# Fitting a helical minibinder to a nucleotidyltransferase domain

The binder covers a largely hydrophobic surface where the target's strands meet its helices, with charged side chains around the rim. The target is a nucleotidyltransferase domain-containing protein from Demequina sp. PMTSA13, and the binder is an 82-residue minibinder.

Target sequence: MEHVILFGSWASRVAGVEGAFPADVDVLLVGSPNRLDAFDVAEELGDRLGREVQVTVMTQAQWNASEDGFVRDIKAKPFLEVA

Starting binder sequence: MSLFKIYMAVYLGILATTDDPKEILEIIDGLIEASKKYGNGDPELLKVINEQKEFVKKNPKKPGAEFVVMFNIAKVMRELYN

The predicted pose of the binder on its target:
Amino acid sequence: MEHVILFGSWASRVAGVEGAFPADVDVLLVGSPNRLDAFDVAEELGDRLGREVQVTVMTQAQWNASEDGFVRDIKAKPFLEVA
Amino acid sequence: MSLFKIYMAVYLGILATTDDPKEILEIIDGLIEASKKYGNGDPELLKVINEQKEFVKKNPKKPGAEFVVMFNIAKVMRELYN
Repeated sequence: MEHVILFGSWASRVAGVEGAFPADVDVLLVGSPNRLDAFDVAEELGDRLGREVQVTVMTQAQWNASEDGFVRDIKAKPFLEVA
Repeated sequence: MSLFKIYMAVYLGILATTDDPKEILEIIDGLIEASKKYGNGDPELLKVINEQKEFVKKNPKKPGAEFVVMFNIAKVMRELYN
């Protein structure tokens, strides 16, 4: 199953934490995306809209793994599943 | 994973970085373009995206409008493509 997940500093903005708008956009793609397509889109839209877009790719098994510290950190905070 | 889903995801992520109604509307136009070009122009998705566009145009100074747009479009994406 494929998922698109938005995580990172946007959750602080939703929660009302004061701060500068984040310059970075964090997108997590779970599944088997074409990595070149993902990075090309991120670069294209980031350049056009003046943002640095960071794309992370992992398998469904990695997303389900309770031992993965990165996954655990994401799941411990608000995240938005887009698809 | 389709280019459509990737474009939608990145646009929605960028949407969370701005409260400027002009930039929000630019991103919404990008979402419409991506849906038509890469997503086969699904009428139900386009209806929801266009509703968000009208909401922003009618409420340009509403705090948190970018999150309303982001959450509503993400919801219909999950209903249609998950």

The binder's first helix runs across target V4, V41, L45, L49 and V53, while its fourth lies over target W10, V14, L80 and V82. All structures and binding outcomes here are computed, not measured. Each candidate carries a few substitutions in the binder and is compared with the reference, the best design up to that point.

## 1. L3K/V10I/D42N

The interface after L3K/V10I/D42N is predicted to be about as stable as before. Binder K3 lies against target D37, as the leucine did. I10 keeps the valine's contacts with target V41, L45 and V53 and reaches A42 as well, but binder I14 loses target V53. Binder position 42 makes no lasting contact either way. The starting design remains the reference.

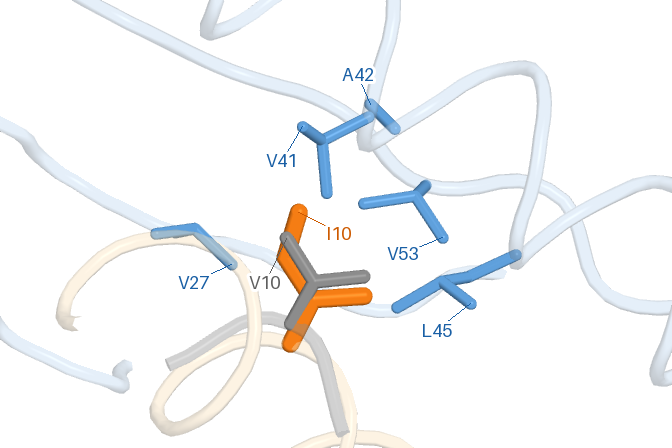
V10I among target V27, V41, A42, L45 and V53, with the old side chain gray, the new one orange and the target's residues blue. In every panel, a dashed line is a polar contact in that particular model; only those that persist from model to model count as bonds in the text.

## 2. A16L/E23Q/E66R

A16L/E23Q/E66R has no clear effect on predicted binding. Binder L16 meets target L6, giving up the alanine's contacts with W10 and R13. Q23 trades a salt bridge to target R51 for hydrogen bonds to R51 and the L49 backbone. R66 cannot pair with target R13 as the glutamate did, and rests on F21. Two salt bridges go at no net cost, and the reference stands.

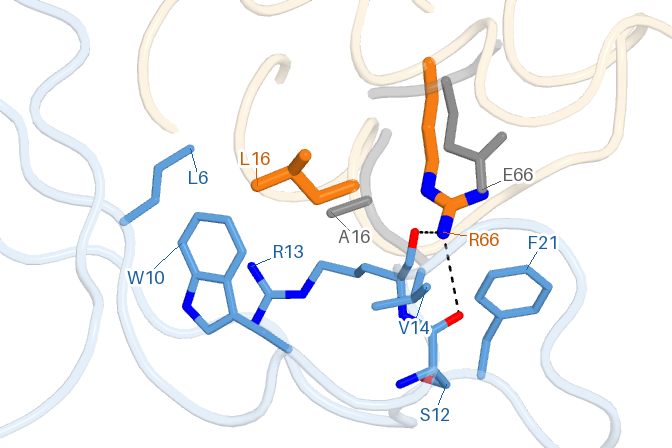
A16L and E66R near target L6, W10, R13 and F21.

## 3. G13A/T18Q

G13A/T18Q is expected to leave binding much as it was. Binder A13 only grazes target L6, V25, D26 and V27, and Q18 stays as peripheral as the threonine. Elsewhere, binder I14 and E23 lose their hold on target R51. Neither substitution is kept.

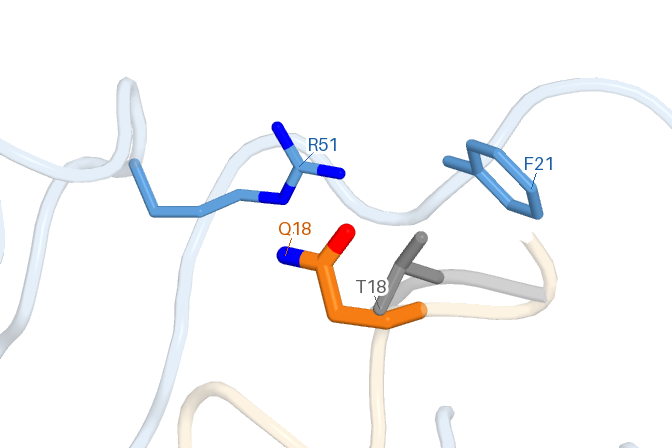
T18Q beside target F21 and R51.

## 4. T17E/E33A/F67V

In the T17E/E33A/F67V variant, the modelled interaction is preserved. Binder E17 forms a salt bridge with target R13, hydrogen bonds to S9 and touches V25, while its backbone bonds to R51. The smaller V67 keeps target V14 but loses R13, and binder position 33 was hardly involved. Gains and losses may cancel, and the reference is unchanged.

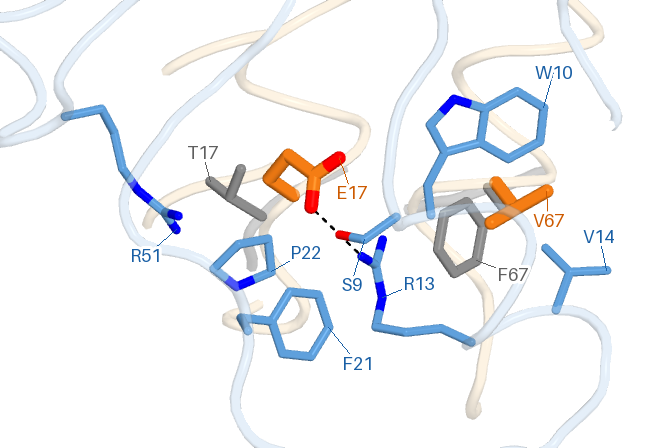
T17E and F67V with target S9, R13, V14 and R51.

## 5. K5M/Y7Q/G13P

Introducing K5M/Y7Q/G13P lowers predicted binding. Binder Y7 lay across target V41, E44 and L45 and hydrogen bonded to E44, whereas Q7 retains only V41. M5 drifts from target A83. P13 gains contact with target L6, V25 and V27, but proline lacks the amide hydrogen a helix needs, and neighboring binder I14 loses target L45 and R51. The lost ring or a strained helix could be responsible, and the candidate is dropped.

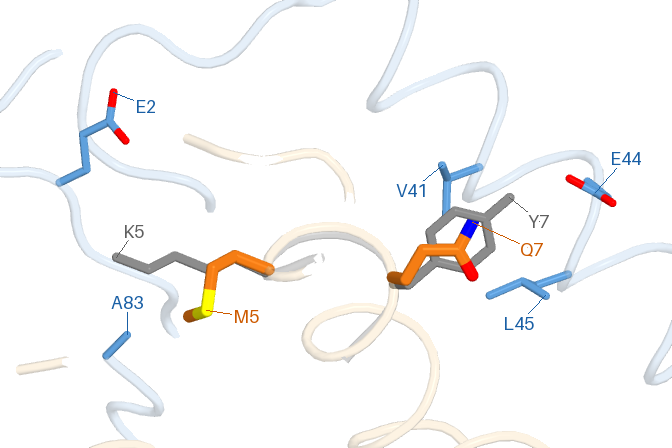
Y7Q and K5M with target V41, E44, L45 and A83.

## 6. Y7L/A16M/A74K

The modelled interface after Y7L/A16M/A74K is less stable. Binder L7 still covers target V41 and L45 but cannot hydrogen bond to E44, and M16 repeats the alanine's contacts. K74 brings a charge against target L80 and loses V82, while binder F71 and M77 also lose contacts on that strand. Either the missing tyrosine or a lysine on this greasy patch may explain the drop. The reference stays.

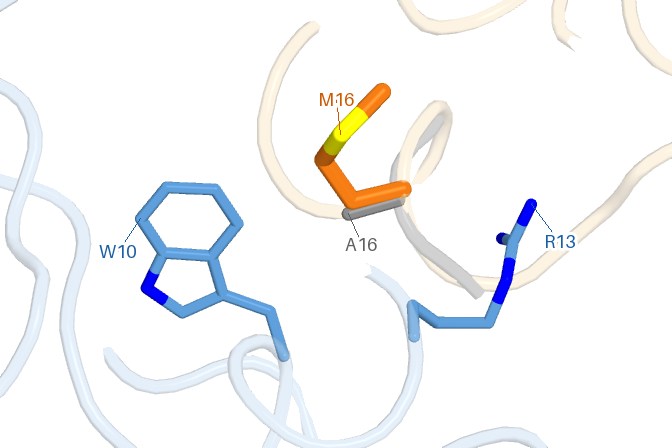
A16M beside target W10 and R13.

## 7. A9L/R78A

A9L/R78A makes little difference to predicted binding. Binder L9 adds target H3 to the alanine's contact with V4, while A78 abandons the arginine's bonds to the backbone of target E81 and V82. The binder shifts, gaining contacts along its first helix and losing some at M1, which may compensate. Neither change is carried forward.

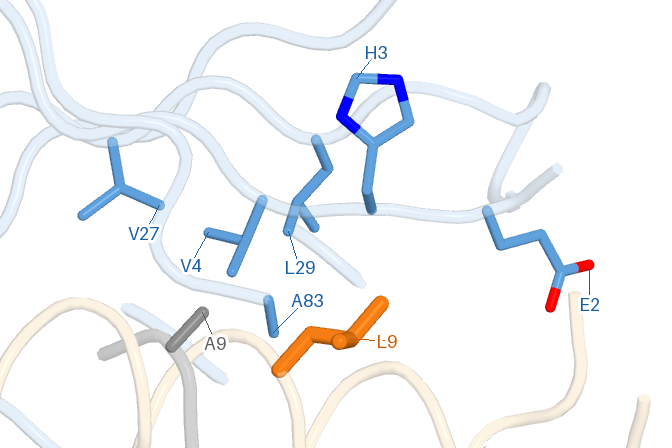
A9L near target H3, V4 and L29.

## 8. I6Y/T17P/R78Y

I6Y/T17P/R78Y is predicted to weaken binding. Binder Y6 spreads beyond target A38 and V41 to L29, P33 and D37, and bonds to the N34 backbone. P17 adds target P22 and V25, while Y78 loses the arginine's hold on target E81 and V82. That loss was tolerated in candidate 7, so I would suspect crowding by Y6 or a proline disturbing the helix end, though the contacts show neither. The reference is retained.

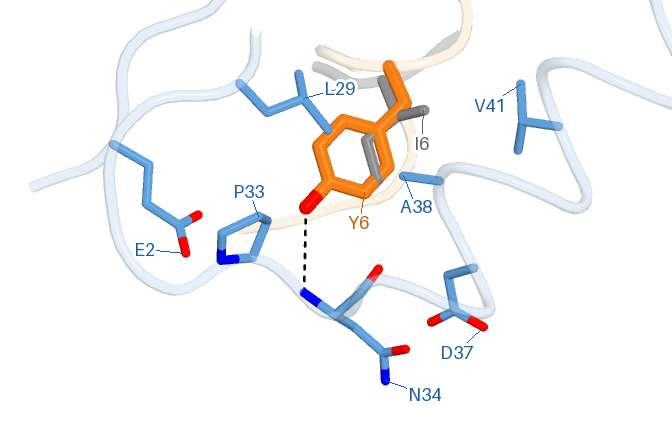
I6Y among target L29, P33, N34, D37, A38 and V41.

## 9. L3D/M70H/F71L

In the L3D/M70H/F71L variant, the computed interaction is weakened. Binder D3 sits close to target D37, setting like charges together where leucine and lysine were both accommodated. H70 and L71 each lose target L80, L71 also loses W10, and binder L12 and A74 come away from target V82. Repulsion and thinner hydrophobic cover are both plausible causes, and the candidate is set aside.

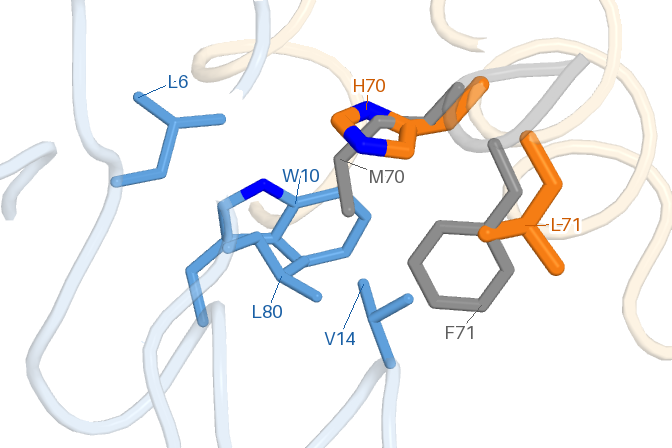
M70H and F71L with target L6, W10, V14 and L80.

## 10. E23Y/I27T

Introducing E23Y/I27T leaves predicted binding intact. Binder Y23 replaces the salt bridge to target R51 by lying against L49 and R51 and bonding to the L49 backbone. T27, like the isoleucine, only brushes target L49. As in candidate 2, the charge at binder position 23 seems replaceable. The starting design is still the reference.

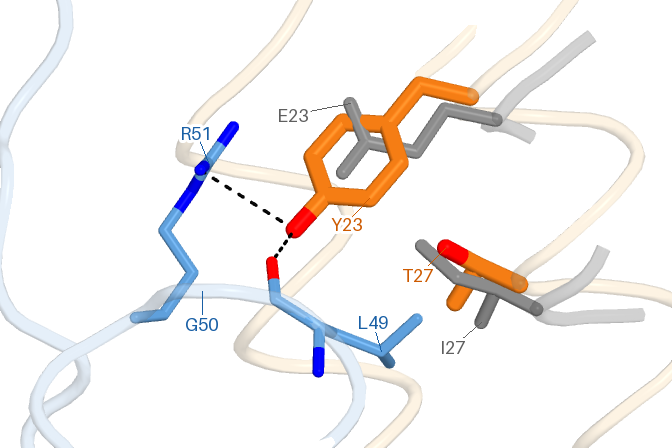
E23Y and I27T beside target L49, G50 and R51.

## 11. G13A/A16L/N40G

The interface after G13A/A16L/N40G is predicted to be more stable. Binder A13 now rests on target V27, L16 reaches L6 in place of W10 and R13, and binder T17 gains target V25. Position 40, in a binder loop, stays clear of the target. G13A and A16L each appeared earlier without benefit, so they may work together to cover these hydrophobic strands, although N40G could contribute. This becomes the reference.

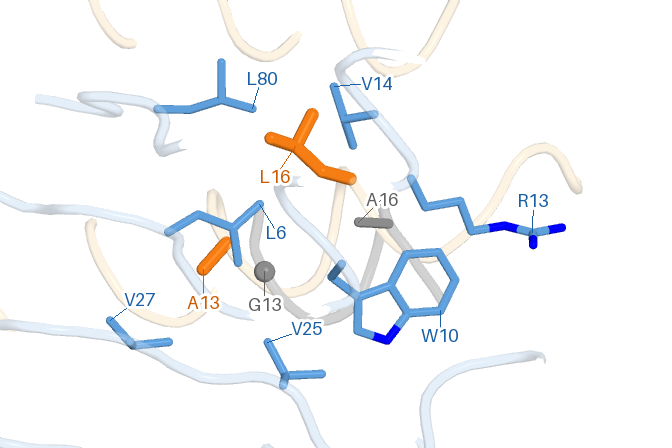
A16L and G13A with target L6, W10, V25 and V27.

## 12. A9G/V10I/T18Q

A9G/V10I/T18Q is favorable for predicted binding. Binder I10 adds target A42 to V41 and L45, G9 gives up close contact with target V4, and Q18 remains marginal. Binder K5 gains target A83 and swaps a salt bridge to E2 for a bond to its backbone. Perhaps the helix seats better with less bulk at 9 and more at 10, but no substitution is isolated, and V10I and T18Q brought no gain in earlier combinations. All three enter the reference.

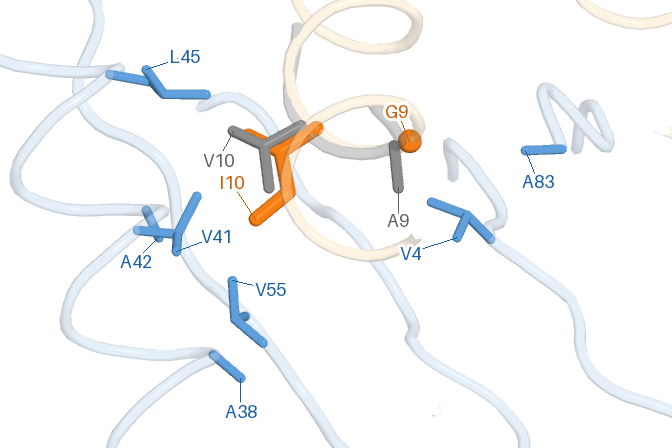
V10I and A9G with target V4, V41, A42 and L45.

## 13. L3A/L12W/A13V

L3A/L12W/A13V sharply weakens predicted binding. No reliable bound arrangement emerges, so there are no new contacts to read. In the reference, binder L3 touches target D37, L12 rests on V82 and A13 on L6. Tryptophan and branched valine may be too bulky where the helix meets the strands, but that is only an inference. The reference holds.

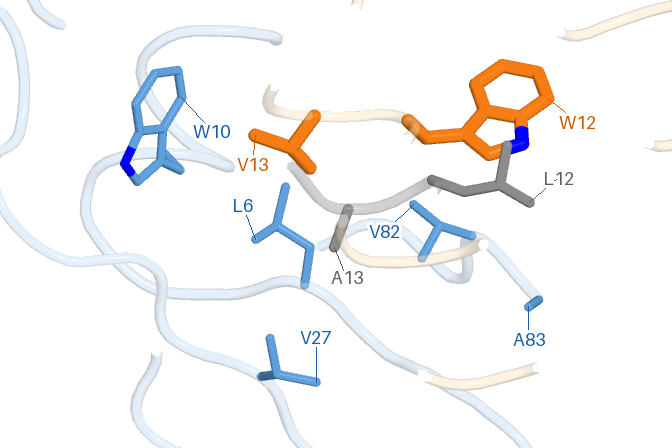
A13V and L12W with target L6, W10, V27 and V82.

## 14. A34V/F67Y

In the A34V/F67Y variant, the modelled interaction is strengthened. Binder position 34 has no lasting target contact before or after, and Y67 skims target L80 just as the phenylalanine did. The only other change is that binder I6 loses target L29, so the contacts do not explain the gain. Both substitutions join the reference.

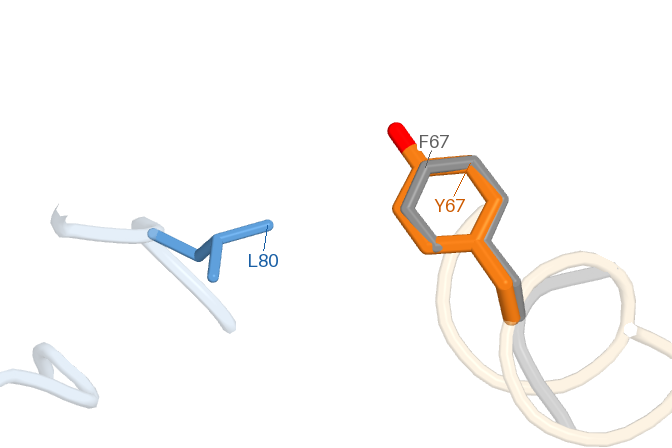
F67Y near target L80.

## 15. M1F/A13E

Introducing M1F/A13E greatly lowers predicted binding. Binder F1 keeps most of the methionine's contacts and adds target H3, but loses a backbone bond to S32. E13 presses on target L6, V25, D26 and V27, where alanine made only light contact. A carboxylate among hydrophobic residues and beside an aspartate is likely costly, although F1 may share the blame. The candidate is discarded.

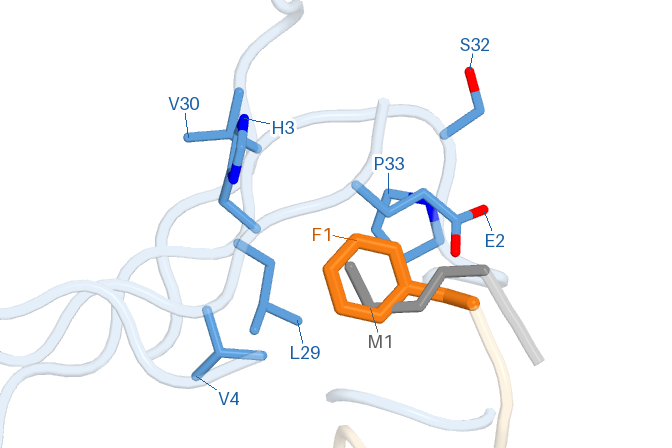
M1F among target E2, H3, V4, L29 and P33.

## 16. M1Q/Y67L

The computed interface after M1Q/Y67L is about as stable as before. Binder Q1 lets go of target E2, V4, L29, S32 and P33, while L67 only skims target V14 and L80. The methionine's contacts therefore look dispensable, as does a ring at binder position 67. The reference is unchanged.

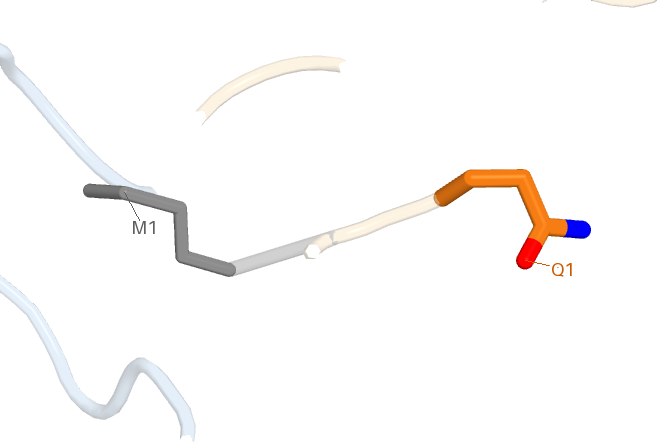
M1Q, with the old binder laid onto the new pose and no target residue close enough to draw.

## 17. M1Y/I14V

M1Y/I14V is strongly unfavorable for predicted binding. Binder Y1 leaves target V4 and L29 for V30, G31 and S32, bonding to the backbone of H3 and V30. The shorter V14 keeps target L45 and V53 but loses L49, and binder K5 loses target A83. Thinner packing at 14 is a reasonable suspect, but so is the ring at position 1, since candidate 15 also carried one. Neither is adopted.

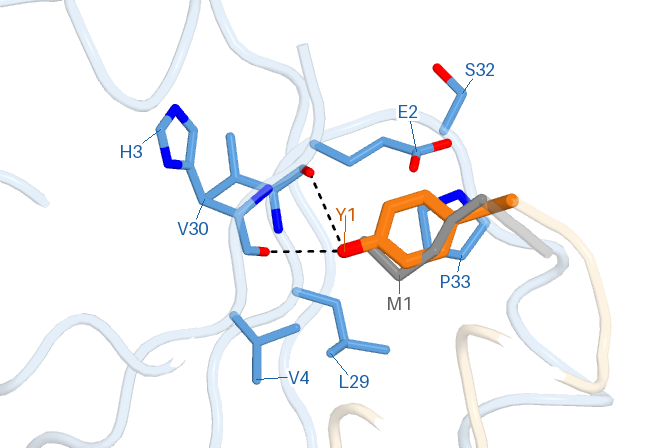
M1Y near target E2, H3, V30, S32 and P33.

## The resulting design

The best design is candidate 14, which carries A9G/V10I/G13A/A16L/T18Q/A34V/N40G/F67Y. Its interface is modelled with confidence, and it is predicted to bind far better than the starting design.

Final binder sequence: MSLFKIYMGIYLAILLTQDDPKEILEIIDGLIEVSKKYGGGDPELLKVINEQKEFVKKNPKKPGAEYVVMFNIAKVMRELYN

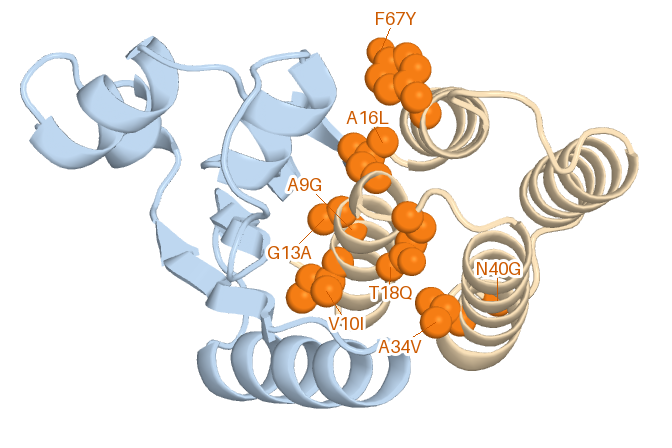
The final complex, with the target pale blue, the binder pale orange and the side chains that differ from the start as orange spheres.

## What this target wants

The predictions favor a binder whose first helix carries the interface. Binder I6, I10 and I14 supply aliphatic side chains along target A38, V41, A42, L45, L49 and V53. Binder Y7 and Y11 add rings over that surface and hydrogen bond to target E44 and R48 at its rim. Facing the strands, the favored pattern is small residues at binder positions 9 and 13, with leucines at 12 and 16 reaching target V82 and L6. Binder T17 bonds to target R51, and M70 adds hydrophobic cover on V82.

The predictions are more permissive at binder positions 23, 67 and 78, and tolerate glutamine at 1. They disfavor designs with charge or extra bulk at binder positions 12 or 13, proline in the first helix, an acid facing target D37, or polar residues over target L80 and V82. Designs that lose Y7, shorten I14 or put a ring at binder position 1 or 6 also fare worse. Since the substitutions always came in groups, each of these preferences is an inference from combinations.